# Reshaping a minibinder for a metal-dependent transcriptional regulator

The target was a metal-dependent transcriptional regulator from Oscillospiraceae, or possibly one domain of it. Its binding site comprised the C-terminal tail and a nearby helix. All structures and binding effects described here were inferred by computation, not observed in experiments.

Target sequence: MKERTARFDGRAPSRLIKNESREDYLESIFLLQRELERPIRSFELSEQMNLSKPSVCRAMNILRDQELVTMDDDYFISLTEKGITEAKRVYAKHCYFKAILMGAGIEEETAENEACRIEHIISDKSFFLLREKYPVGEPIN

Starting minibinder, 65 residues: MFKTLDEAIKYAAEQARKRKDRPYYLWRLRVGGEDAFIVVDSNGNALMRFPDEEEAREYLEELER

Backbone model:
């Protein structure tokens, strides 16, 4: 059977973006909110992360209970100050490791995917020490 | 974090020469605890340094016009 066809009744899902951690949600909200320059809706997040709407809804309730996001009566989502701080920390790790990989000659798509995985493995202490000793950067255009 | 602006400029120039995937690069680099916005071309020539991102982006837009 061809791998691209459905594996269960209905449709085979496309390859899912790994996003089961709190960090992936916070980073994705941060980037999307920055791009749109407004609070975001859960469907925008579900499309960006390639996750089901129920999964995103459950995650948002957990993050709200942890005081990392707020939701208004129309279900627009914003990061709290605490949420922004944590999202920026994860994003800083992402950018750092992507820059390291690309600086070594790794093509951008691979560097992006691998940075996304590495950023959750490395402790804050290790990251800060690495960044201090081995400064790098990425273009922002 | 880069300790000096010269170190940041050298890094930016080296990366631009290596990547060559755009005619100009705008870098946000941490230098001495502050951001520096450095514009280099694909040959590694450092063109301008700005203290803020908006000025750097305006400059970049004029270069690419």

The binder's first strand ran along the target's tail, Pro135 to Asn141, with support from both binder helices. Below, every changed residue belongs to the binder, and the starting design served as the initial running best.

## The face against the target's tail

The first mutant combined tyrosine 25 to leucine, phenylalanine 37 to asparagine and glutamate 64 to valine. Its predicted affinity trailed that of the running best. Tyr25 and Phe37, on the binder's strands, had rested against target Pro139 and Ile140, while Glu64 only grazed Asn141. The mutant could not be placed reliably, perhaps because the tail had lost aromatic cover.

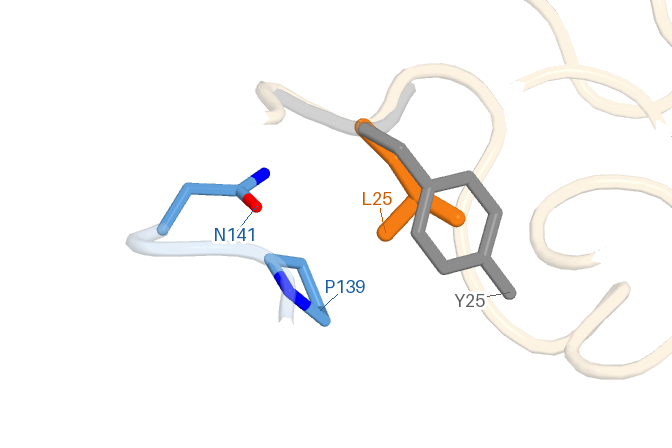
Tyrosine 25 to leucine, overlaid on the earlier pose, with the old side chain gray, the new one orange and target Pro139 and Asn141 blue. In every panel, a dashed line is a polar contact in that particular model; only those that persist from model to model count as bonds in the text.

The next mutant carried phenylalanine 2 to isoleucine, leucine 60 to arginine and glutamate 64 to glutamine. In silico, its affinity declined relative to the running best. Phe2 had covered target Pro135 and Val136, and Leu60 in the second helix had met Asn141. No dependable pose emerged. Shrinking one nonpolar support and putting a charge on the other may have loosened both ends of the tail.

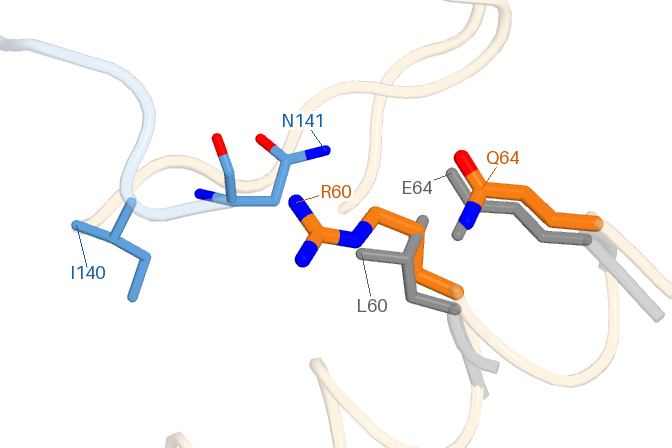
Leucine 60 to arginine and glutamate 64 to glutamine, overlaid on the earlier pose beside target Ile140 and Asn141.

## The first helix and its adjoining loop

Tyrosine 11 to tryptophan, lysine 18 to methionine and tyrosine 25 to tryptophan were tested together. The model indicated greatly improved binding, and this mutant became the running best. In the first helix, Trp11 gave up tyrosine's hydrogen bond to the target's Gly137 backbone, but kept Val136 and Gly137 covered and reached Ala99. Met18 traded a hydrogen bond to the Gly103 backbone for packing against Met102. Trp25 stayed on Pro139.

Binder Gln15 also gained packing and a backbone hydrogen bond at target Ala99. Broader nonpolar contact plausibly outweighed the costs, which included binder Arg19 losing its salt bridge to Glu138 and approaching the like-charged Lys98. No change could be credited individually.

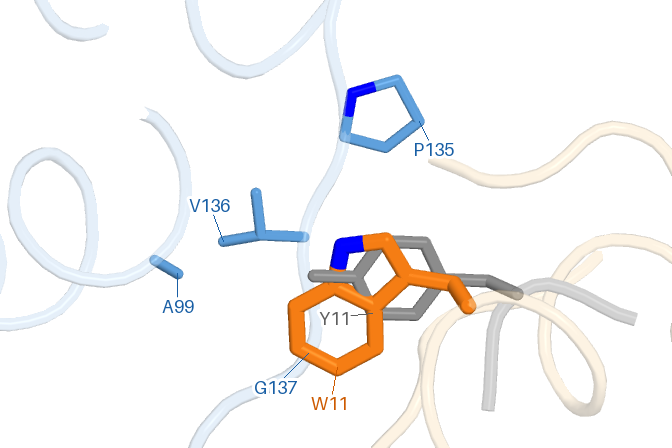
Tyrosine 11 to tryptophan beside target Ala99, Pro135, Val136 and Gly137.

The outcome of alanine 16 to serine with glutamate 61 to alanine was a predicted gain in binding, and both were carried forward. Neither helical position touched the target steadily, before or after. Binder Phe37 recovered packing on Ile140 that the previous mutant had lost, but the contacts did not reveal why.

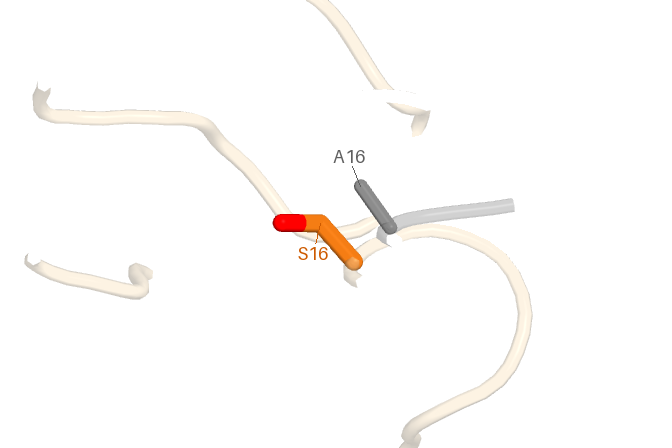
Alanine 16 to serine, with no target residue near enough to show.

With arginine 19 to proline, the binder's modelled hold on the target became much looser. This loop arginine had lain against target Lys98, Met102 and Glu108, whereas proline made no lasting contact. The binder shifted, taking Gln15 off Ala99 and Met18 off Met102, despite new contacts elsewhere. Proline's constrained backbone may have distorted the exit from the helix.

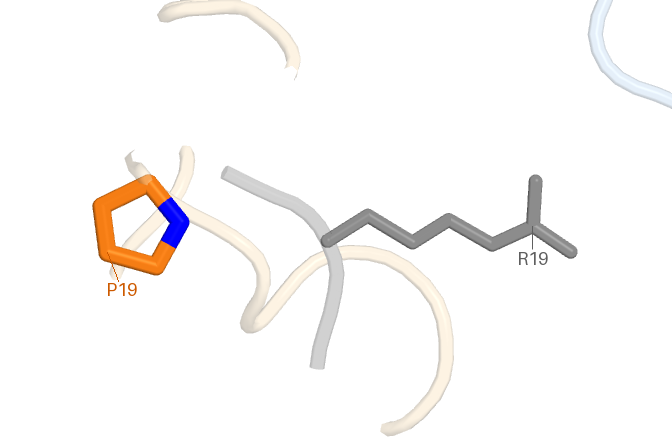
Arginine 19 to proline, with the earlier binder overlaid on the new pose and no target residue in range.

## The strand pairing and its surroundings

Introduced together, methionine 1 to valine, tryptophan 11 to serine and arginine 28 to threonine gave a severely compromised predicted affinity. Met1 had been peripheral, but Trp11 had bridged the target's helix and tail. Arg28, on the first strand, had packed against Ile140 and held Glu138 through backbone hydrogen bonding and a salt bridge. The new pose was uncertain, though serine lacks the bulk and threonine the charge for those roles.

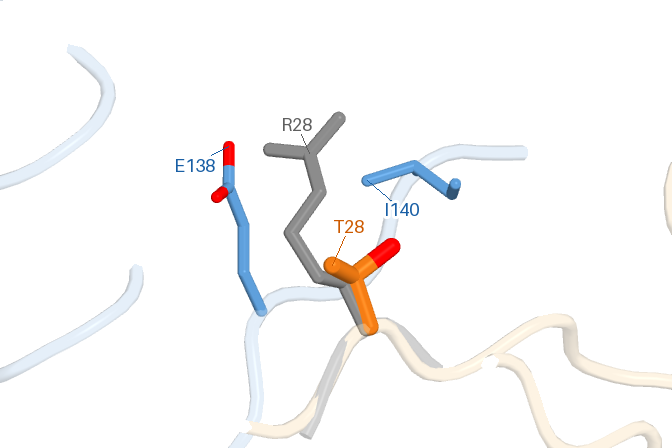
Arginine 28 to threonine, overlaid on the earlier pose beside target Glu138 and Ile140.

The computed affinity conferred by arginine 19 to asparagine with glutamate 53 to glycine roughly equalled that of the running best, which was retained. Asn19 lost arginine's contacts, and Gly53 in the second helix no longer met target Ile140. The binder moved off Ala99, while its Met1 found Ile100 and Val136. Arginine 19 thus appeared dispensable, suggesting that proline's penalty involved more than the missing side chain.

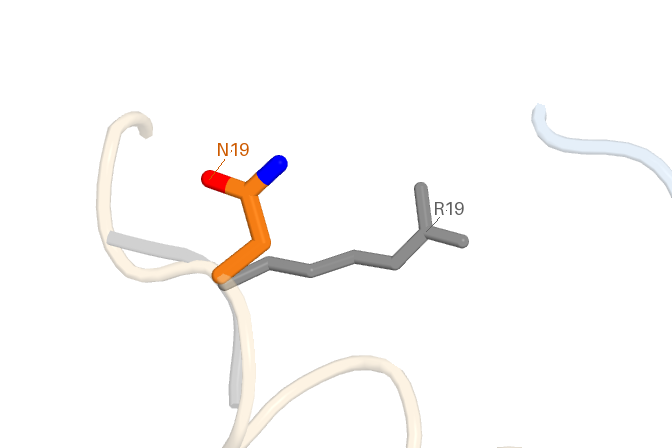
Arginine 19 to asparagine, with the earlier binder overlaid on the new pose and no target residue close by.

In silico, the mutant with methionine 18 to isoleucine and leucine 26 to methionine was on par with the running best, and it was not kept. Ile18 still met target Met102, and Met26 preserved the packing and backbone hydrogen bonds at Ile140 and Asn141. Both positions seemed to accept another nonpolar side chain of similar size.

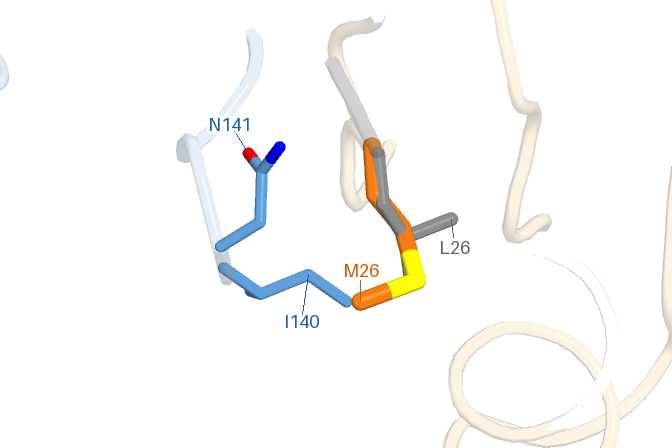
Leucine 26 to methionine beside target Ile140 and Asn141.

## The rim of the interface

For methionine 1 to glutamate with lysine 20 to arginine, the model indicated badly impaired binding. Met1 had brushed target Arg131, Glu132 and Pro135, while Glu1 brushed only Pro135. In the loop, Arg20 hydrogen-bonded through its backbone to Glu108, which lysine had hardly reached. These contacts did not explain the drop, although a negative charge near the target's Glu132 might have been unfavorable.

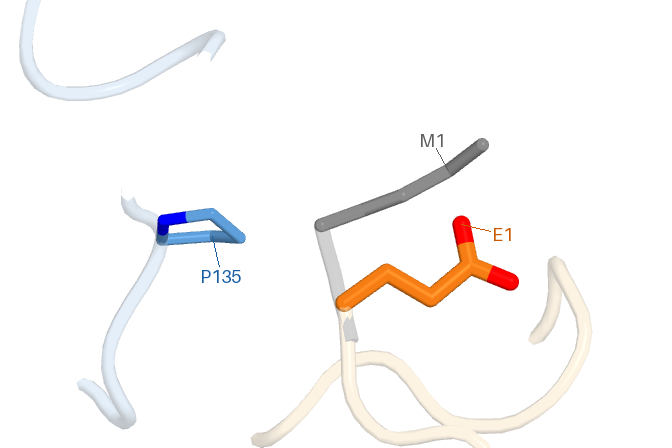
Methionine 1 to glutamate beside target Pro135.

The outcome of arginine 22 to phenylalanine, tryptophan 27 to phenylalanine and phenylalanine 37 to leucine was a large predicted loss of binding. Arg22 had hydrogen-bonded to the target's terminal Asn141, Trp27 had spanned Gly137 to Pro139, and Phe37 had supported Ile140. No credible placement was found. Removing a hydrogen-bond donor while shrinking two aromatic residues probably left the tail poorly seated.

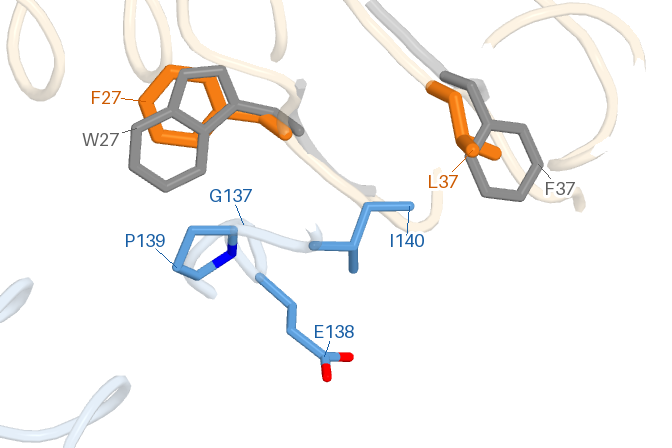
Tryptophan 27 to phenylalanine and phenylalanine 37 to leucine, overlaid on the earlier pose with target Gly137, Glu138, Pro139 and Ile140.

Changing aspartate 21 to glutamate left the modelled hold neither tighter nor looser, so aspartate stayed. Either loop residue placed a negative charge near target Glu108, and the extra length presumably did nothing to relieve the repulsion.

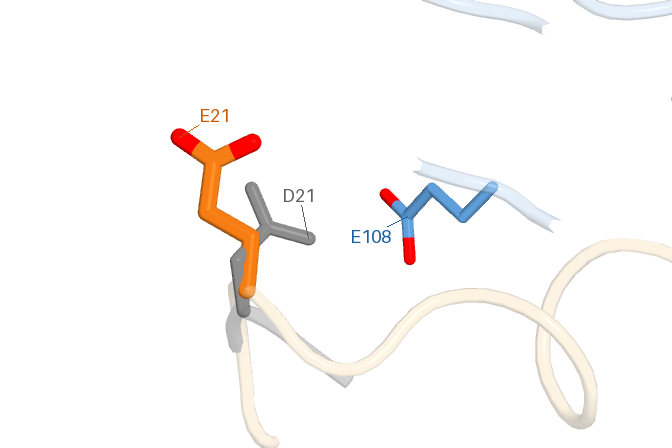
Aspartate 21 to glutamate beside target Glu108.

## Along the tail from Val136 to Asn141

Introduced alone, leucine 29 to isoleucine gave an improved predicted affinity and became part of the running best. Leucine, on the first strand, had only skimmed target Gly137, whereas isoleucine packed against it. Binder Arg22 also regained an earlier hydrogen bond to Asn141. Isoleucine branches next to the backbone, which suits a strand and may have put bulk where a glycine, having no side chain, leaves room.

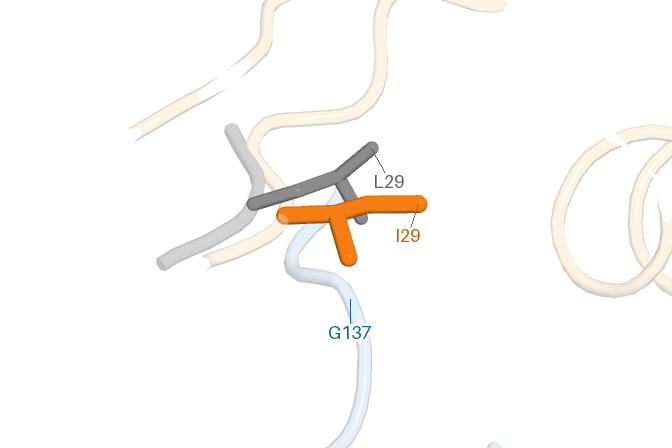
Leucine 29 to isoleucine beside target Gly137.

The predicted affinity conferred by leucine 26 to phenylalanine, isoleucine 29 to threonine and arginine 57 to lysine fell far behind that of the running best. Phe26 kept leucine's contacts, but Thr29 scarcely reached target Gly137. Lys57, in the second helix, lost arginine's hydrogen bond to the Ile140 backbone and most of its packing there. Threonine branches like isoleucine but is smaller and polar, so branching alone may not have sufficed, though the other changes could share the blame.

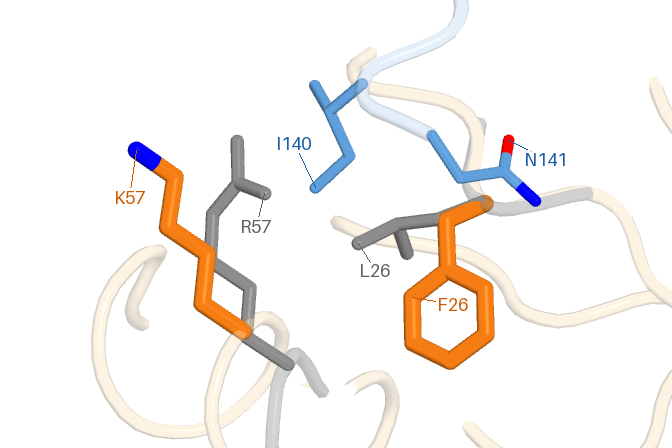
Leucine 26 to phenylalanine and arginine 57 to lysine beside target Ile140 and Asn141.

Another mutant joined phenylalanine 2 to tryptophan, lysine 20 to tryptophan and arginine 57 to valine. In silico, its affinity declined steeply. In the running best, Phe2 lay against target Val136, the Lys20 backbone bonded to Glu108, and Arg57 held Ile140. The mutant's position could not be established. Valine cannot supply arginine's side-chain hydrogen bond, and the tryptophans may have crowded the rim.

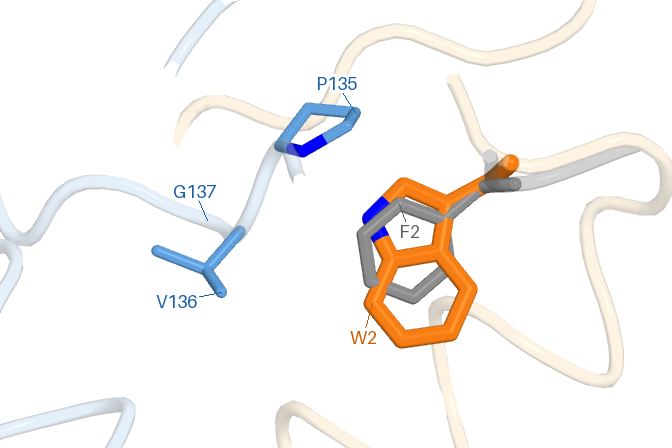
Phenylalanine 2 to tryptophan, overlaid on the earlier pose with target Pro135, Val136 and Gly137.

## The scaffold behind the interface

For valine 40 to alanine with arginine 65 to glutamine, the model indicated essentially unaltered binding, and neither was adopted. These positions, in the second strand and at the binder's C-terminus, had no persistent target contact in either form.

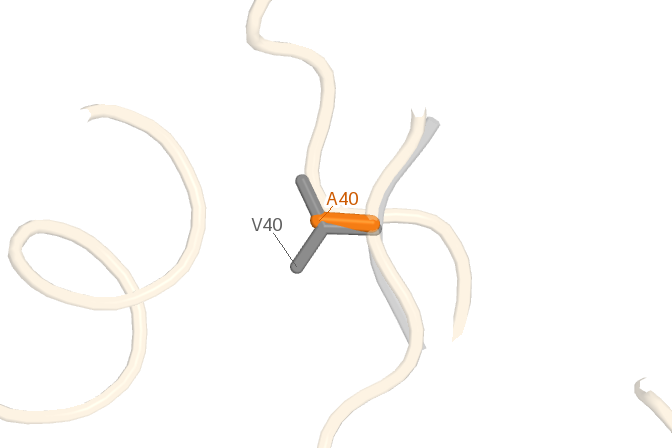
Valine 40 to alanine, with no target residue within range.

The outcome of glycine 32 to alanine with arginine 49 to serine was a predicted loss of binding. Neither the loop position nor the third-strand position contacted the target steadily, yet the pose shifted. Binder Trp11 and Gln15 left target Ala99, and Phe2 moved onto it. Losing a flexible glycine may have strained the loop, but a similar shift had been tolerated earlier, so the cause remained unclear.

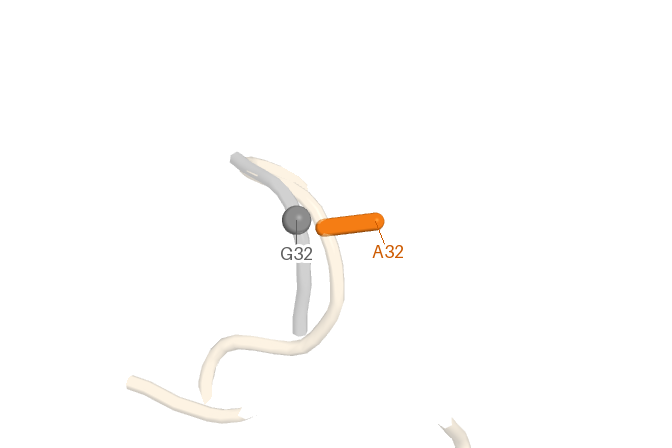
Glycine 32 to alanine, with the earlier binder overlaid on the new pose and no target residue nearby.

## The whole complex

The best design overall carried tyrosine 11 to tryptophan, alanine 16 to serine, lysine 18 to methionine, tyrosine 25 to tryptophan, leucine 29 to isoleucine and glutamate 61 to alanine. Its interface was modelled with confidence, and its predicted binding far surpassed that of the start.

Final sequence: MFKTLDEAIKWAAEQSRMRKDRPYWLWRIRVGGEDAFIVVDSNGNALMRFPDEEEAREYLAELER

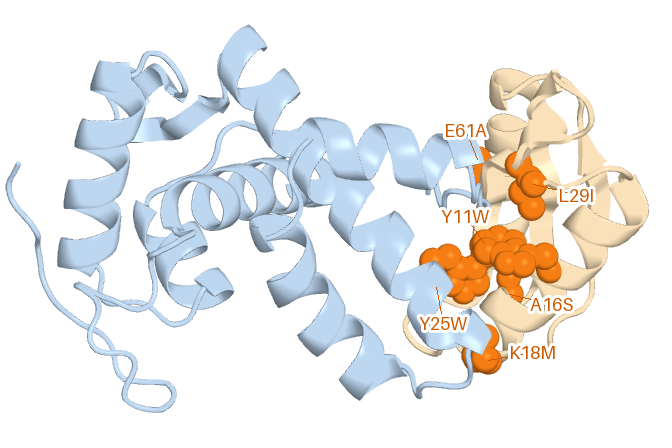
The final complex, with the target pale blue, the binder pale orange and side chains that differ from the start as orange spheres.

## What this target wants from a binder

The predictions favored a binder strand paired with the target's tail, with the backbones of Leu26 and Arg28 bonded to Ile140 and Glu138. Around that pairing, they favored binder aromatics at 25, 27 and 37 to cover Gly137 through Ile140, and isoleucine at 29 against Gly137. Arginines at 22, 28 and 57 supplied polar partners for Asn141, Glu138 and the Ile140 backbone, respectively.

On the target's helix, the favored arrangement had binder Trp11 bridging Ala99 and the tail, Gln15 bonded to the Ala99 backbone, and methionine or isoleucine at 18 against Met102.

The predictions argued against proline at binder position 19, and against combinations that shrank the aromatic contacts or replaced the tail-binding arginines. Most changes were tested in groups, so only the preference for isoleucine over leucine at 29 and the penalty for proline at 19 could be tied to a single residue.